Stepwise replacements in a minibinder against a VOC domain-containing protein

The target is a VOC domain-containing protein from Actinomycetota.

Target sequence: MPRTIFVDLPVEDLDASRAFSTALGSSVDPRCSDDSAACVVVDETICVMLLTRARSSDSITGEVGDPGATEVISALSASSREEVGDLLARALGADGQPWRPVMDEDSVYGASVQEPDGHVWEFFVMGAPVMEAPAT

Starting binder: MSRKELRDEIAAIQREAAREAVRDGVTSVEEFVRRMSEKVDEALDLIEEEGMFEEVADAIPLLLVLYAARELGFSSEQLLEINRIFEKRVRERR

Predicted structure:
Amino acid sequence: MPRTIFVDLPVEDLDASRAFSTALGSSVDPRCSDDSAACVVVDETICVMLLTRARSSDSITGEVGDPGATEVISALSASSREEVGDLLARALGADGQPWRPVMDEDSVYGASVQEPDGHVWEFFVMGAPVMEAPAT
Amino acid sequence: MSRKELRDEIAAIQREAAREAVRDGVTSVEEFVRRMSEKVDEALDLIEEEGMFEEVADAIPLLLVLYAARELGFSSEQLLEINRIFEKRVRERR
């Protein structure tokens, strides 16, 4: 059986972060959500727990990270270059900001956004659609 | 011209068109698409002239079009429409 990953991310504005996630096509599982946490289902085995900073602080030893610093980039594979563009369009429309230049190289087509709470998402397709693969 | 040089030239064409649309404050998707289509076609023509269509046509960085549309204040739904229009245009040229 495949494992499931749950990534916990602290956020300042839970409603805004939830809206960003649902704009990208993820869903929120109400069974593991409340007024301090949203369980975002990105894919069958990929979940993100959006936690208010207070809830995050209560859950750890030490300090919740500075939203102005980047420790993690969450990169999601897409099925096509058109899907990369669709995801970028949804993220930009949900107040995401371009984070770094478009990746358009022989092996990778992708883009990244920073959501309002500072977390960075990347969307990419690998190995396509570059040149036609050698036929031999 | 090298593949990288051609990709850089294509990006420059699209970047300039985007800059002009933003400068002019284009407010309708129809007008934005009209302007950007001219430059996408110019890029595709250049690729064909260089004899590299099969090698680089899919490398046209249409994501630059989306950044310009966002800067002009188009909605998520409009950005999705724009992406589909231009992806279709590149695909049909193949």

All structures and binding effects here are computed predictions, not measurements.

1. The first mutant puts leucine in place of binder Gln14, isoleucine in place of Val65 and lysine in place of Ala69. None of the old residues touches the target steadily. This variant is predicted to be a far weaker binder than the starting design, which remains the current lead. No reliable pose emerges, and the old contacts do not explain why.

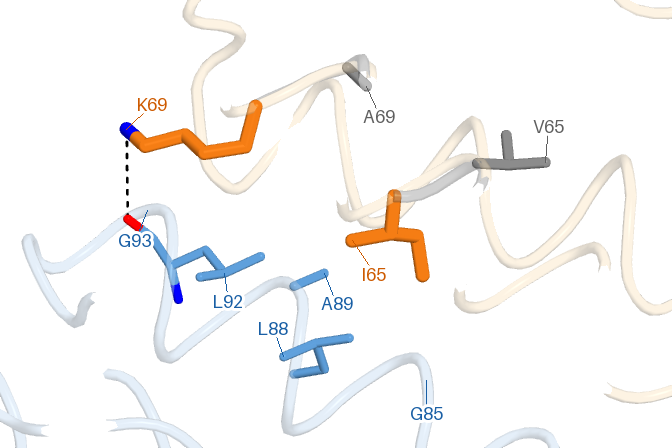
Binder Val65 to isoleucine and Ala69 to lysine near target Leu88, Ala89 and Leu92, with old side chains gray, new ones orange and target residues blue. Only one of the repeated predictions is pictured each time, with dashes for its possible hydrogen bonds; the description keeps to bonds found in a majority of the models.

2. Glycine goes in place of binder Glu55, serine in place of Leu80 and aspartate in place of Glu87. Glu55 has no steady contact, Leu80 rests on target Asp86, Ala89 and Arg90, and Glu87 lies against target Arg81 and Glu82, salt-bridging the arginine. In the model, the binder appears much worse at binding, with no settled pose. Shorter side chains probably cover the target helix poorly, and glycine may loosen the binder's own helix.

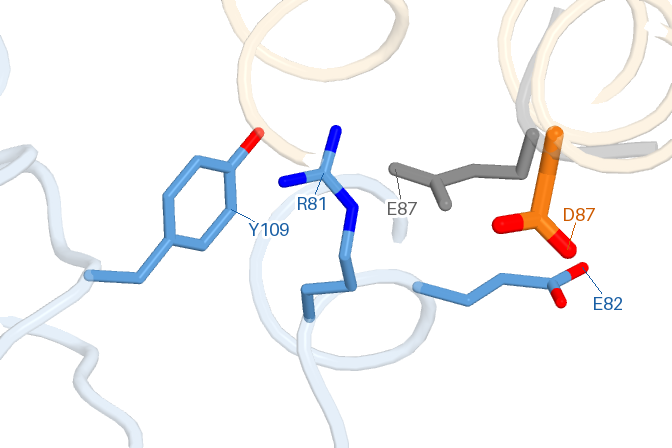
Binder Glu87 to aspartate, overlaid on the earlier pose near target Arg81 and Glu82.

3. This mutant has methionine in place of binder Tyr67, serine in place of Arg70 and arginine in place of Glu87. Tyr67 covers target Leu88, Leu92, Pro98 and Val102, Arg70 hydrogen-bonds to the backbone of target Leu92 and Gly96, and Glu87 pairs with target Arg81. Predicted binding strength falls far below the current lead's. The pose is uncertain, but turning an attraction to Arg81 into a repulsion could contribute.

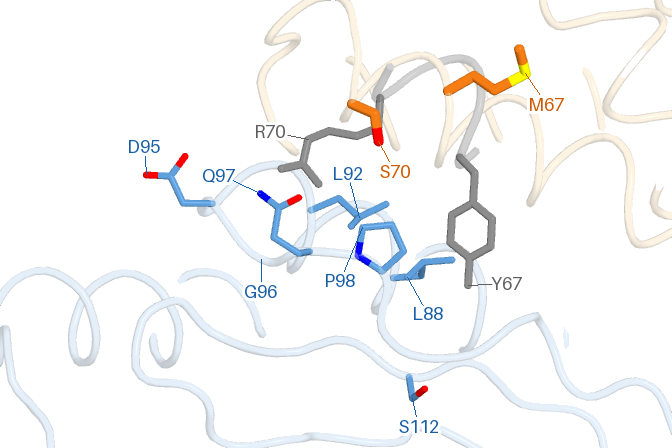
Binder Tyr67 to methionine and Arg70 to serine near target Leu92, Gly96 and Pro98.

4. Isoleucine goes in place of binder Asp58, glycine in place of Ser76 and glutamate in place of Arg91. Asp58 makes a backbone hydrogen bond to target Arg81, Ser76 grazes target Ala89, Arg90 and Gly93, and Arg91 salt-bridges target Glu82. The set is predicted to be roughly binding-neutral and is not kept. Ile58 leans on target Tyr109, binder Ala57 takes over the backbone bond, and Glu91 loses the bridge. Gains and losses may cancel.

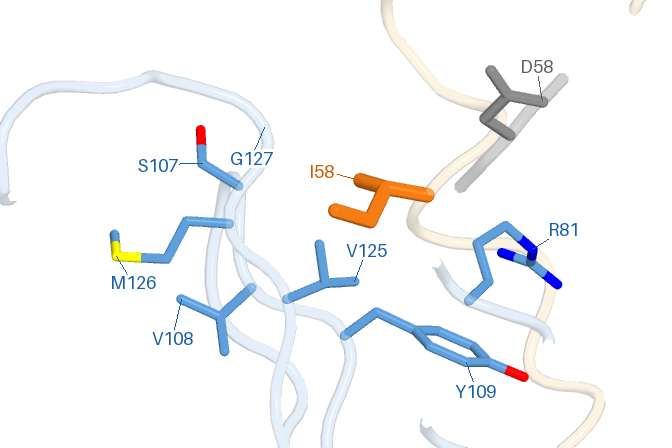
Binder Asp58 to isoleucine near target Arg81 and Tyr109, with the old binder overlaid on the new pose.

5. Consider aspartate in place of binder Glu54, tyrosine in place of Asn83 and methionine in place of Arg84. Glu54 has no steady partner, and Arg84 sits near the like-charged target Arg90. Asn83 lies on target Gly85, hydrogen-bonding to Asp86 and the Glu82 backbone. These replacements badly hurt modelled binding, leaving no dependable pose. Tyrosine is probably too large for asparagine's close approach to the helix.

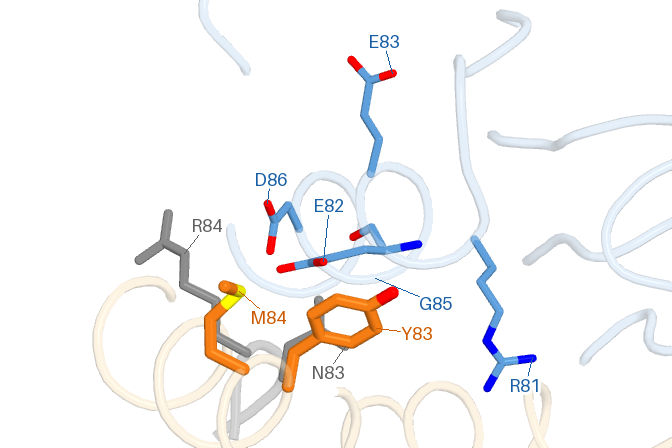
Binder Asn83 to tyrosine and Arg84 to methionine, overlaid on the earlier pose near target Glu82, Gly85 and Asp86.

6. Glutamine goes in place of binder Arg3, isoleucine in place of Glu55 and glutamine in place of Leu66. Arg3 salt-bridges target Asp106, Glu55 has no lasting contact, and Leu66 sits against target Gly85. The predicted hold on the target becomes much looser, with no clear pose. Burying a polar amide at position 66 may be costly, as may losing the bridge.

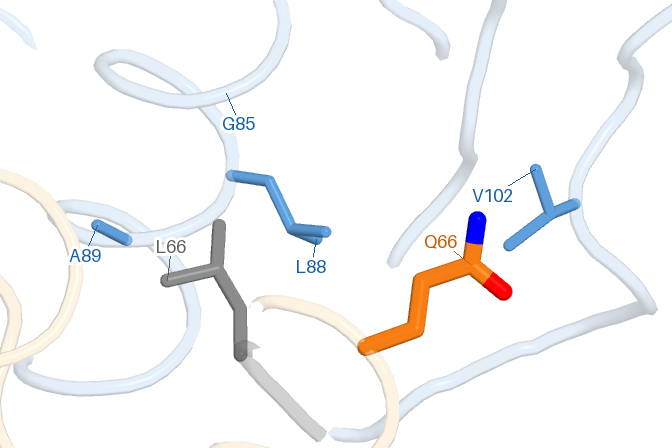
Binder Leu66 to glutamine, overlaid on the earlier pose near target Gly85, Leu88 and Ala89.

7. This mutant carries leucine in place of both binder Arg7 and Glu54, and methionine in place of Ile60. Arg7 salt-bridges target Asp104 and Asp106 and hydrogen-bonds to the Asp104 backbone, Glu54 has no steady contact, and Ile60 makes a backbone bond to target Arg81. The variant is a much weaker predicted binder than the current lead. Met60 keeps the backbone bond, while neither leucine engages the target. Surrendering Arg7's contacts for nothing in return is the likely cost.

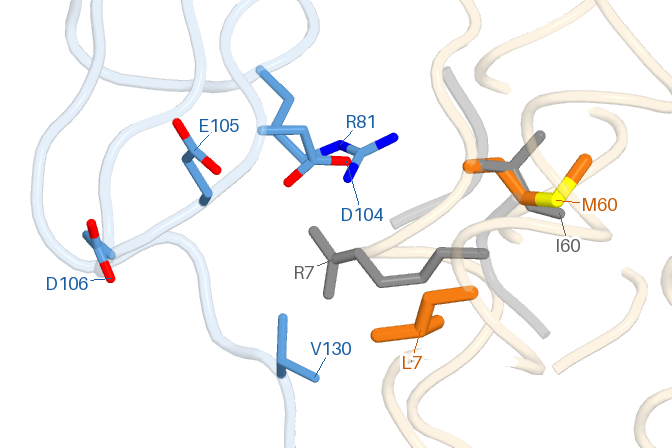
Binder Ile60 to methionine and Arg7 to leucine near target Arg81, Asp104 and Asp106.

8. Isoleucine goes in place of binder Leu66, lysine in place of Ala69 and phenylalanine in place of Glu87. Leu66 touches target Gly85, Ala69 has no steady contact, and Glu87 lies on target Arg81 and Glu82, bridging the arginine. In the model, this leaves the binder better at binding, and the mutant becomes the current lead.

The pose shifts. Ile66 meets target Leu88 and Pro98, Lys69 lies along target Leu92 and hydrogen-bonds to its backbone, and Phe87 covers target Arg81 and Glu82. Binder Asp58 now salt-bridges Arg81 and engages target Tyr109, while binder Leu63 leaves target Leu88 and Tyr109. A better overall fit seems likely, though no single replacement can be credited. Lys69 was also in mutant 1, so its company evidently matters.

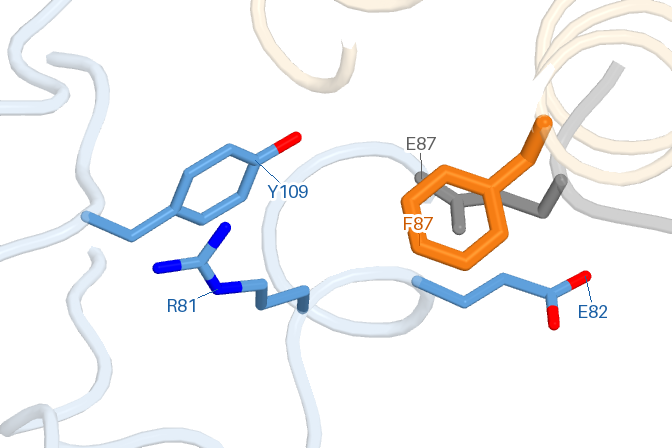
Binder Glu87 to phenylalanine near target Arg81, Glu82 and Tyr109.

9. The new lead receives phenylalanine in place of Leu62, valine in place of Leu79 and tyrosine in place of Phe87. Leu62 nestles among target Val84, Leu88, Val102 and Tyr109, Leu79 touches target Ala89 and Leu92, and Phe87 covers target Arg81 and Glu82. Computed binding strength seems far lower than the lead's, and no trustworthy pose remains. The hydrophobic patch may fit leucine's shape too closely to accept a ring.

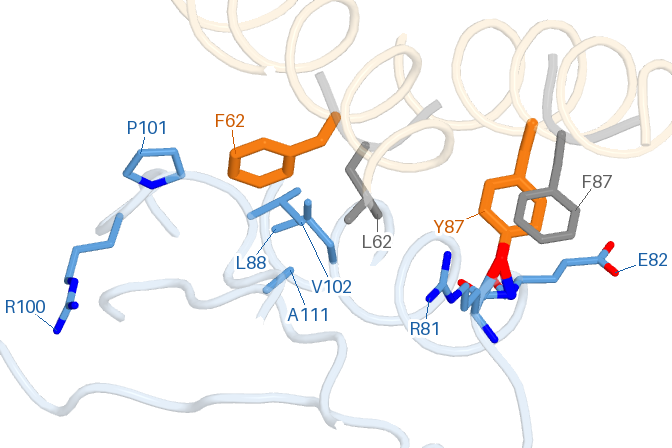
Binder Leu62 to phenylalanine and Phe87 to tyrosine near target Arg81, Glu82, Leu88 and Val102.

10. Methionine goes in place of binder Lys69, arginine in place of Leu80 and tryptophan in place of Phe87. The old residues touch, respectively, target Leu92; Asp86, Ala89 and Arg90; and Arg81 and Glu82. The combination is a predicted loss for binding. Met69 reaches target Leu92, Gln97 and Pro98 without lysine's hydrogen bond, and Trp87 keeps phenylalanine's partners. Arg80 bridges target Asp86 but approaches the positive Arg90, while binder Asn83 loses its bond to Asp86. The new bridge apparently does not repay these costs.

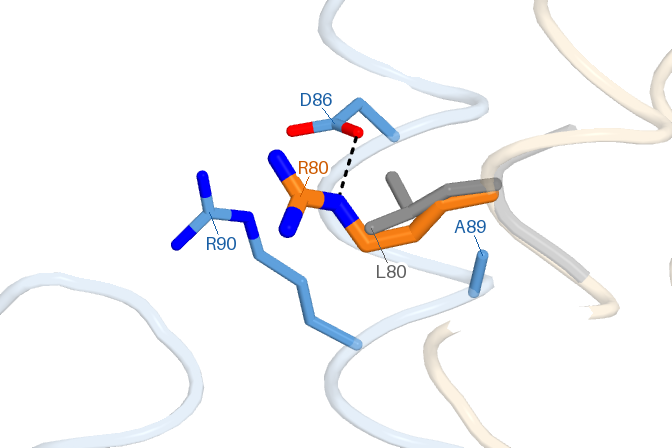
Binder Leu80 to arginine near target Asp86, Ala89 and Arg90.

11. Take histidine in place of binder Arg3, alanine in place of Glu55 and aspartate in place of Asn83. Arg3 and Glu55 only brush the target around Asp104, whereas Asn83 bonds to target Asp86 and the Glu82 backbone. The model indicates severe harm to binding and finds no firm pose. Aspartate matches asparagine's size, so its negative charge and inability to donate side-chain hydrogen bonds are plausible causes.

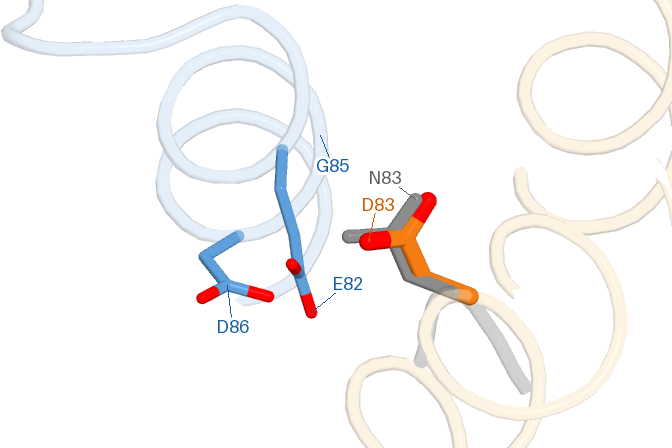
Binder Asn83 to aspartate, overlaid on the earlier pose near target Glu82, Gly85 and Asp86.

12. Glutamate goes in place of binder Ser76, and aspartate in place of both Leu80 and Arg84. Ser76 hydrogen-bonds to the target Arg90 backbone, Leu80 covers target Asp86, Ala89 and Arg90, and Arg84 grazes target Glu82. The expected hold is far looser than the current lead's, and the pose is unresolved. The added acids may be repelled by Asp86 and Glu82, despite the nearby arginine.

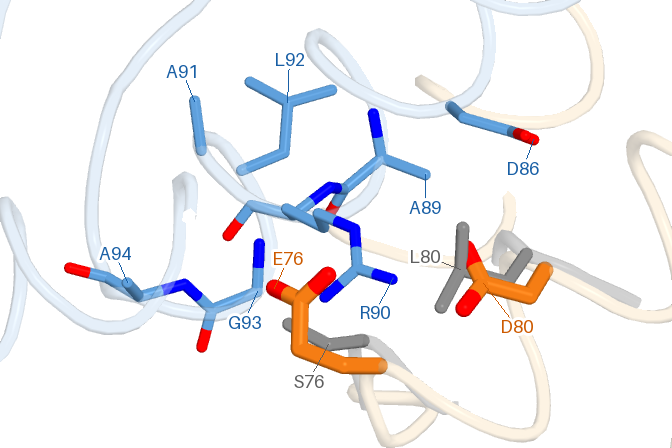
Binder Ser76 to glutamate and Leu80 to aspartate, overlaid on the earlier pose near target Asp86, Ala89 and Arg90.

13. This mutant has tryptophan in place of both binder Leu62 and Phe87, and aspartate in place of Ser76. Leu62 fills the patch around target Leu88, Phe87 covers target Arg81 and Glu82, and Ser76 bonds to the target Arg90 backbone. It is predicted to bind far more weakly than the current lead, without a credible pose. Crowding at position 62 is again a reasonable suspect.

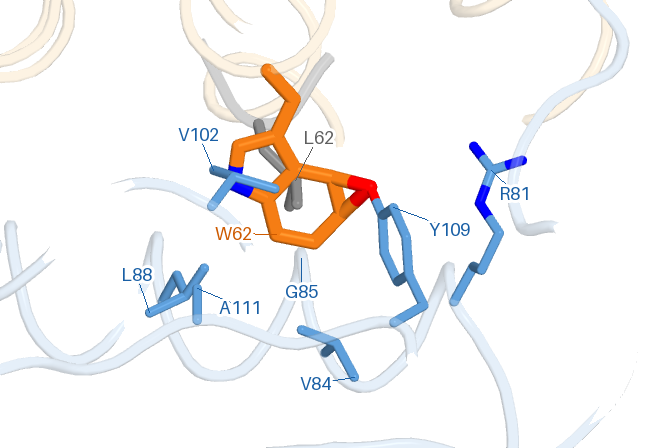
Binder Leu62 to tryptophan near target Val84, Leu88, Val102 and Tyr109.

14. Isoleucine goes in place of binder Leu62, lysine in place of Leu80 and arginine in place of Phe87. The old side chains pack around target Leu88, Ala89 and Arg81, respectively. In the model, binding appears much worse and the pose is undefined. The new positive charges may clash with target Arg90 and Arg81, so isoleucine's effect cannot be judged.

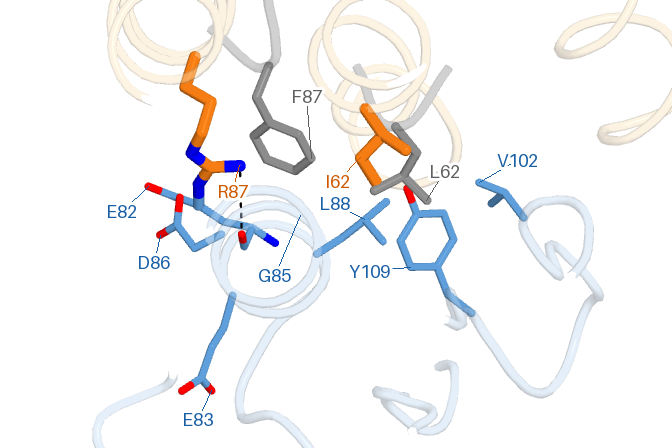
Binder Leu62 to isoleucine and Phe87 to arginine near target Glu82, Leu88 and Val102.

15. Tyrosine goes in place of binder Arg7, leucine in place of Ala59 and alanine in place of Ser76. Arg7 bonds to the target Asp104 backbone and salt-bridges Glu105, Ala59 skims target Val102, Asp104 and Tyr109, and Ser76 bonds to the target Arg90 backbone. Predicted binding strength is higher, and this mutant becomes the current lead.

Tyr7 settles on target Val102, Leu59 spans target Val102, Met103 and Asp104, and Ala76 hardly touches the target. Binder Lys69 loses its hydrogen bond, and binder Asp58 nears the like-charged target Asp104. Added nonpolar packing around Val102 plausibly outweighs these costs, though the replacements are not tested separately.

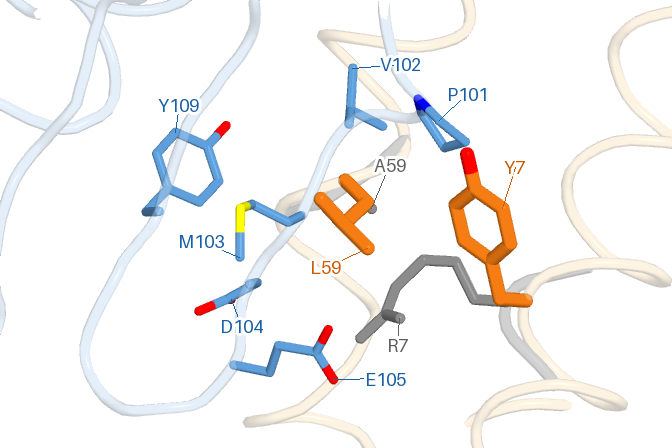
Binder Ala59 to leucine and Arg7 to tyrosine near target Val102, Met103 and Asp104.

16. The updated lead receives arginine in place of both Ile66 and Phe87, and histidine in place of Asn83. Ile66 touches target Leu88 and Pro98, Phe87 covers target Arg81 and Glu82, and Asn83 bonds to target Glu82 and Asp86. This is a large predicted loss for binding, with no convincing pose. Burying charge in the nonpolar contact at position 66 is one possible cause.

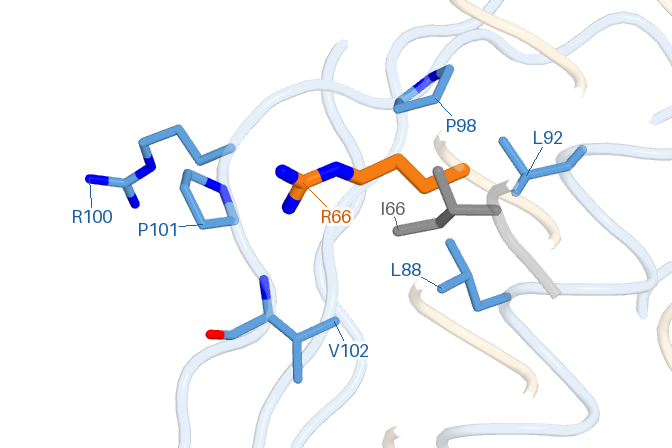
Binder Ile66 to arginine near target Leu88, Leu92 and Pro98.

17. Now consider aspartate in place of binder Leu80, histidine in place of Asn83 and tryptophan in place of Phe87. Together the old residues line the target helix from Arg81 to Arg90. The replacements sharply reduce modelled binding, and no pose is well supported. Histidine may be too bulky over target Gly85, and aspartate probably suits neighboring target Asp86 poorly.

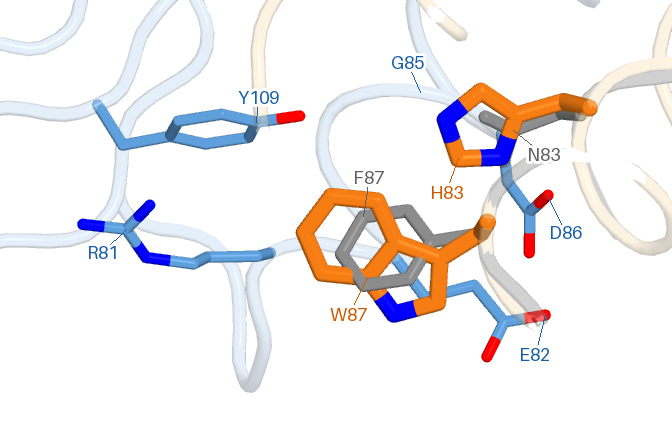
Binder Asn83 to histidine and Phe87 to tryptophan, overlaid on the earlier pose near target Arg81, Glu82 and Gly85.

18. Phenylalanine goes in place of binder Tyr7, serine in place of Asp58 and glutamate in place of Phe87. Tyr7 touches target Val102, Asp58 salt-bridges target Arg81 and engages Tyr109, and Phe87 covers target Arg81 and Glu82. The predicted hold is much looser than the current lead's. Phe7 only grazes target Pro101, Ser58 trades the salt bridge for a hydrogen bond, and Glu87 touches only the like-charged Glu82. Binder Leu59 and Leu62 also slip off Val102, which probably adds to the loss.

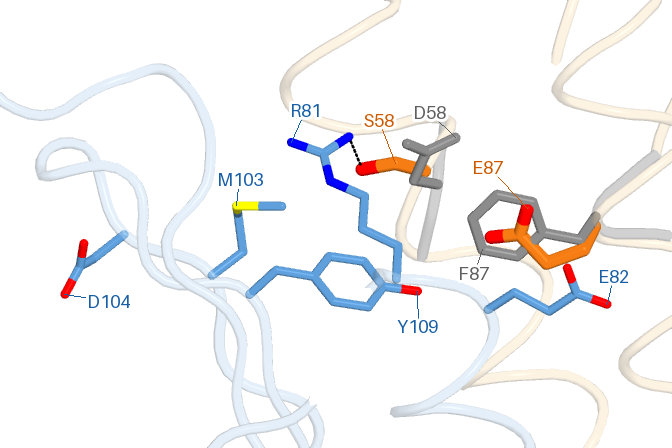
Binder Asp58 to serine and Phe87 to glutamate near target Arg81, Glu82 and Tyr109.

19. This mutant has glutamine in place of both binder Glu55 and Ala76, and isoleucine in place of Leu79. Glu55 brushes target Asp104, Ala76 brushes target Ala89 and Gly93, and Leu79 rests on Ala89. It is a weaker predicted binder than the current lead. Gln55 grazes target Met103, Gln76 reaches target Arg90 and Ile79 keeps Ala89. Binder Tyr7 moves from target Val102 to Arg100 and Pro101, and binder Leu59 leaves Asp104. This rearrangement may matter, but the contacts give no clear explanation.

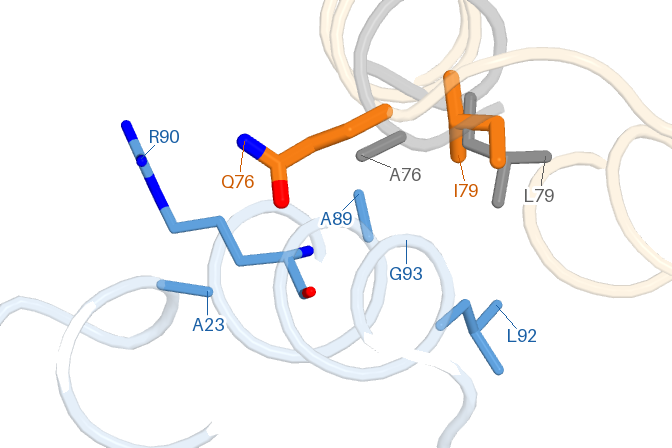
Binder Ala76 to glutamine and Leu79 to isoleucine near target Ala89, Arg90 and Gly93.

The best design overall is mutant 15, which has a confidently modelled interface and is predicted to bind far better than the start. It carries Ile66, Lys69 and Phe87 from mutant 8, plus Tyr7, Leu59 and Ala76.

Final binder: MSRKELYDEIAAIQREAAREAVRDGVTSVEEFVRRMSEKVDEALDLIEEEGMFEEVADLIPLLLVIYAKRELGFSAEQLLEINRIFFKRVRERR

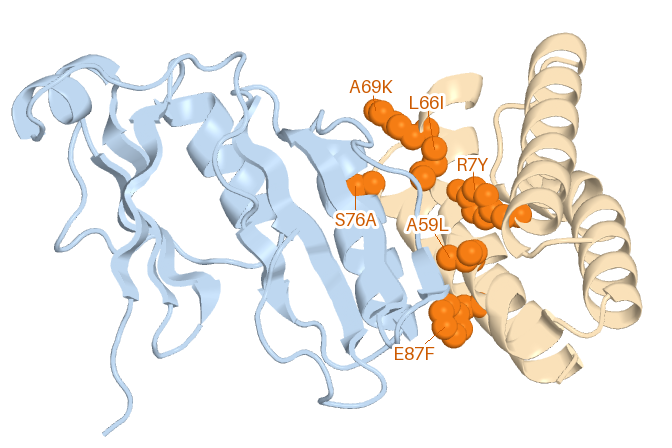
The final complex, with the target pale blue, the binder pale orange and side chains that differ from the start as orange spheres.

The predictions favor nonpolar coverage of target Leu88, Val102 and their neighbors. Binder Leu62, Val65 and Ile66 meet Leu88, while Tyr7, Leu59, Leu62 and Leu63 gather on Val102. Medium-sized aliphatic side chains suit this core, and Lys69 extends it by lying along target Leu92.

Along the target helix, they favor binder leucines at 79 and 80 over Ala89, asparagine at 83 to fit against Gly85 and donate hydrogen bonds, and phenylalanine at 87 over Arg81 and Glu82. A small residue suffices at binder position 76. Salt bridges edge the interface, joining binder Asp58, Arg91 and Arg3 to target Arg81, Glu82 and Glu105, respectively.

The predictions disfavor larger rings at binder position 62, polar or charged residues at 66 and 80, acids at 76, arginine at 87 and every tested alternative to Asn83. Because replacements always come in groups, these preferences remain inferences.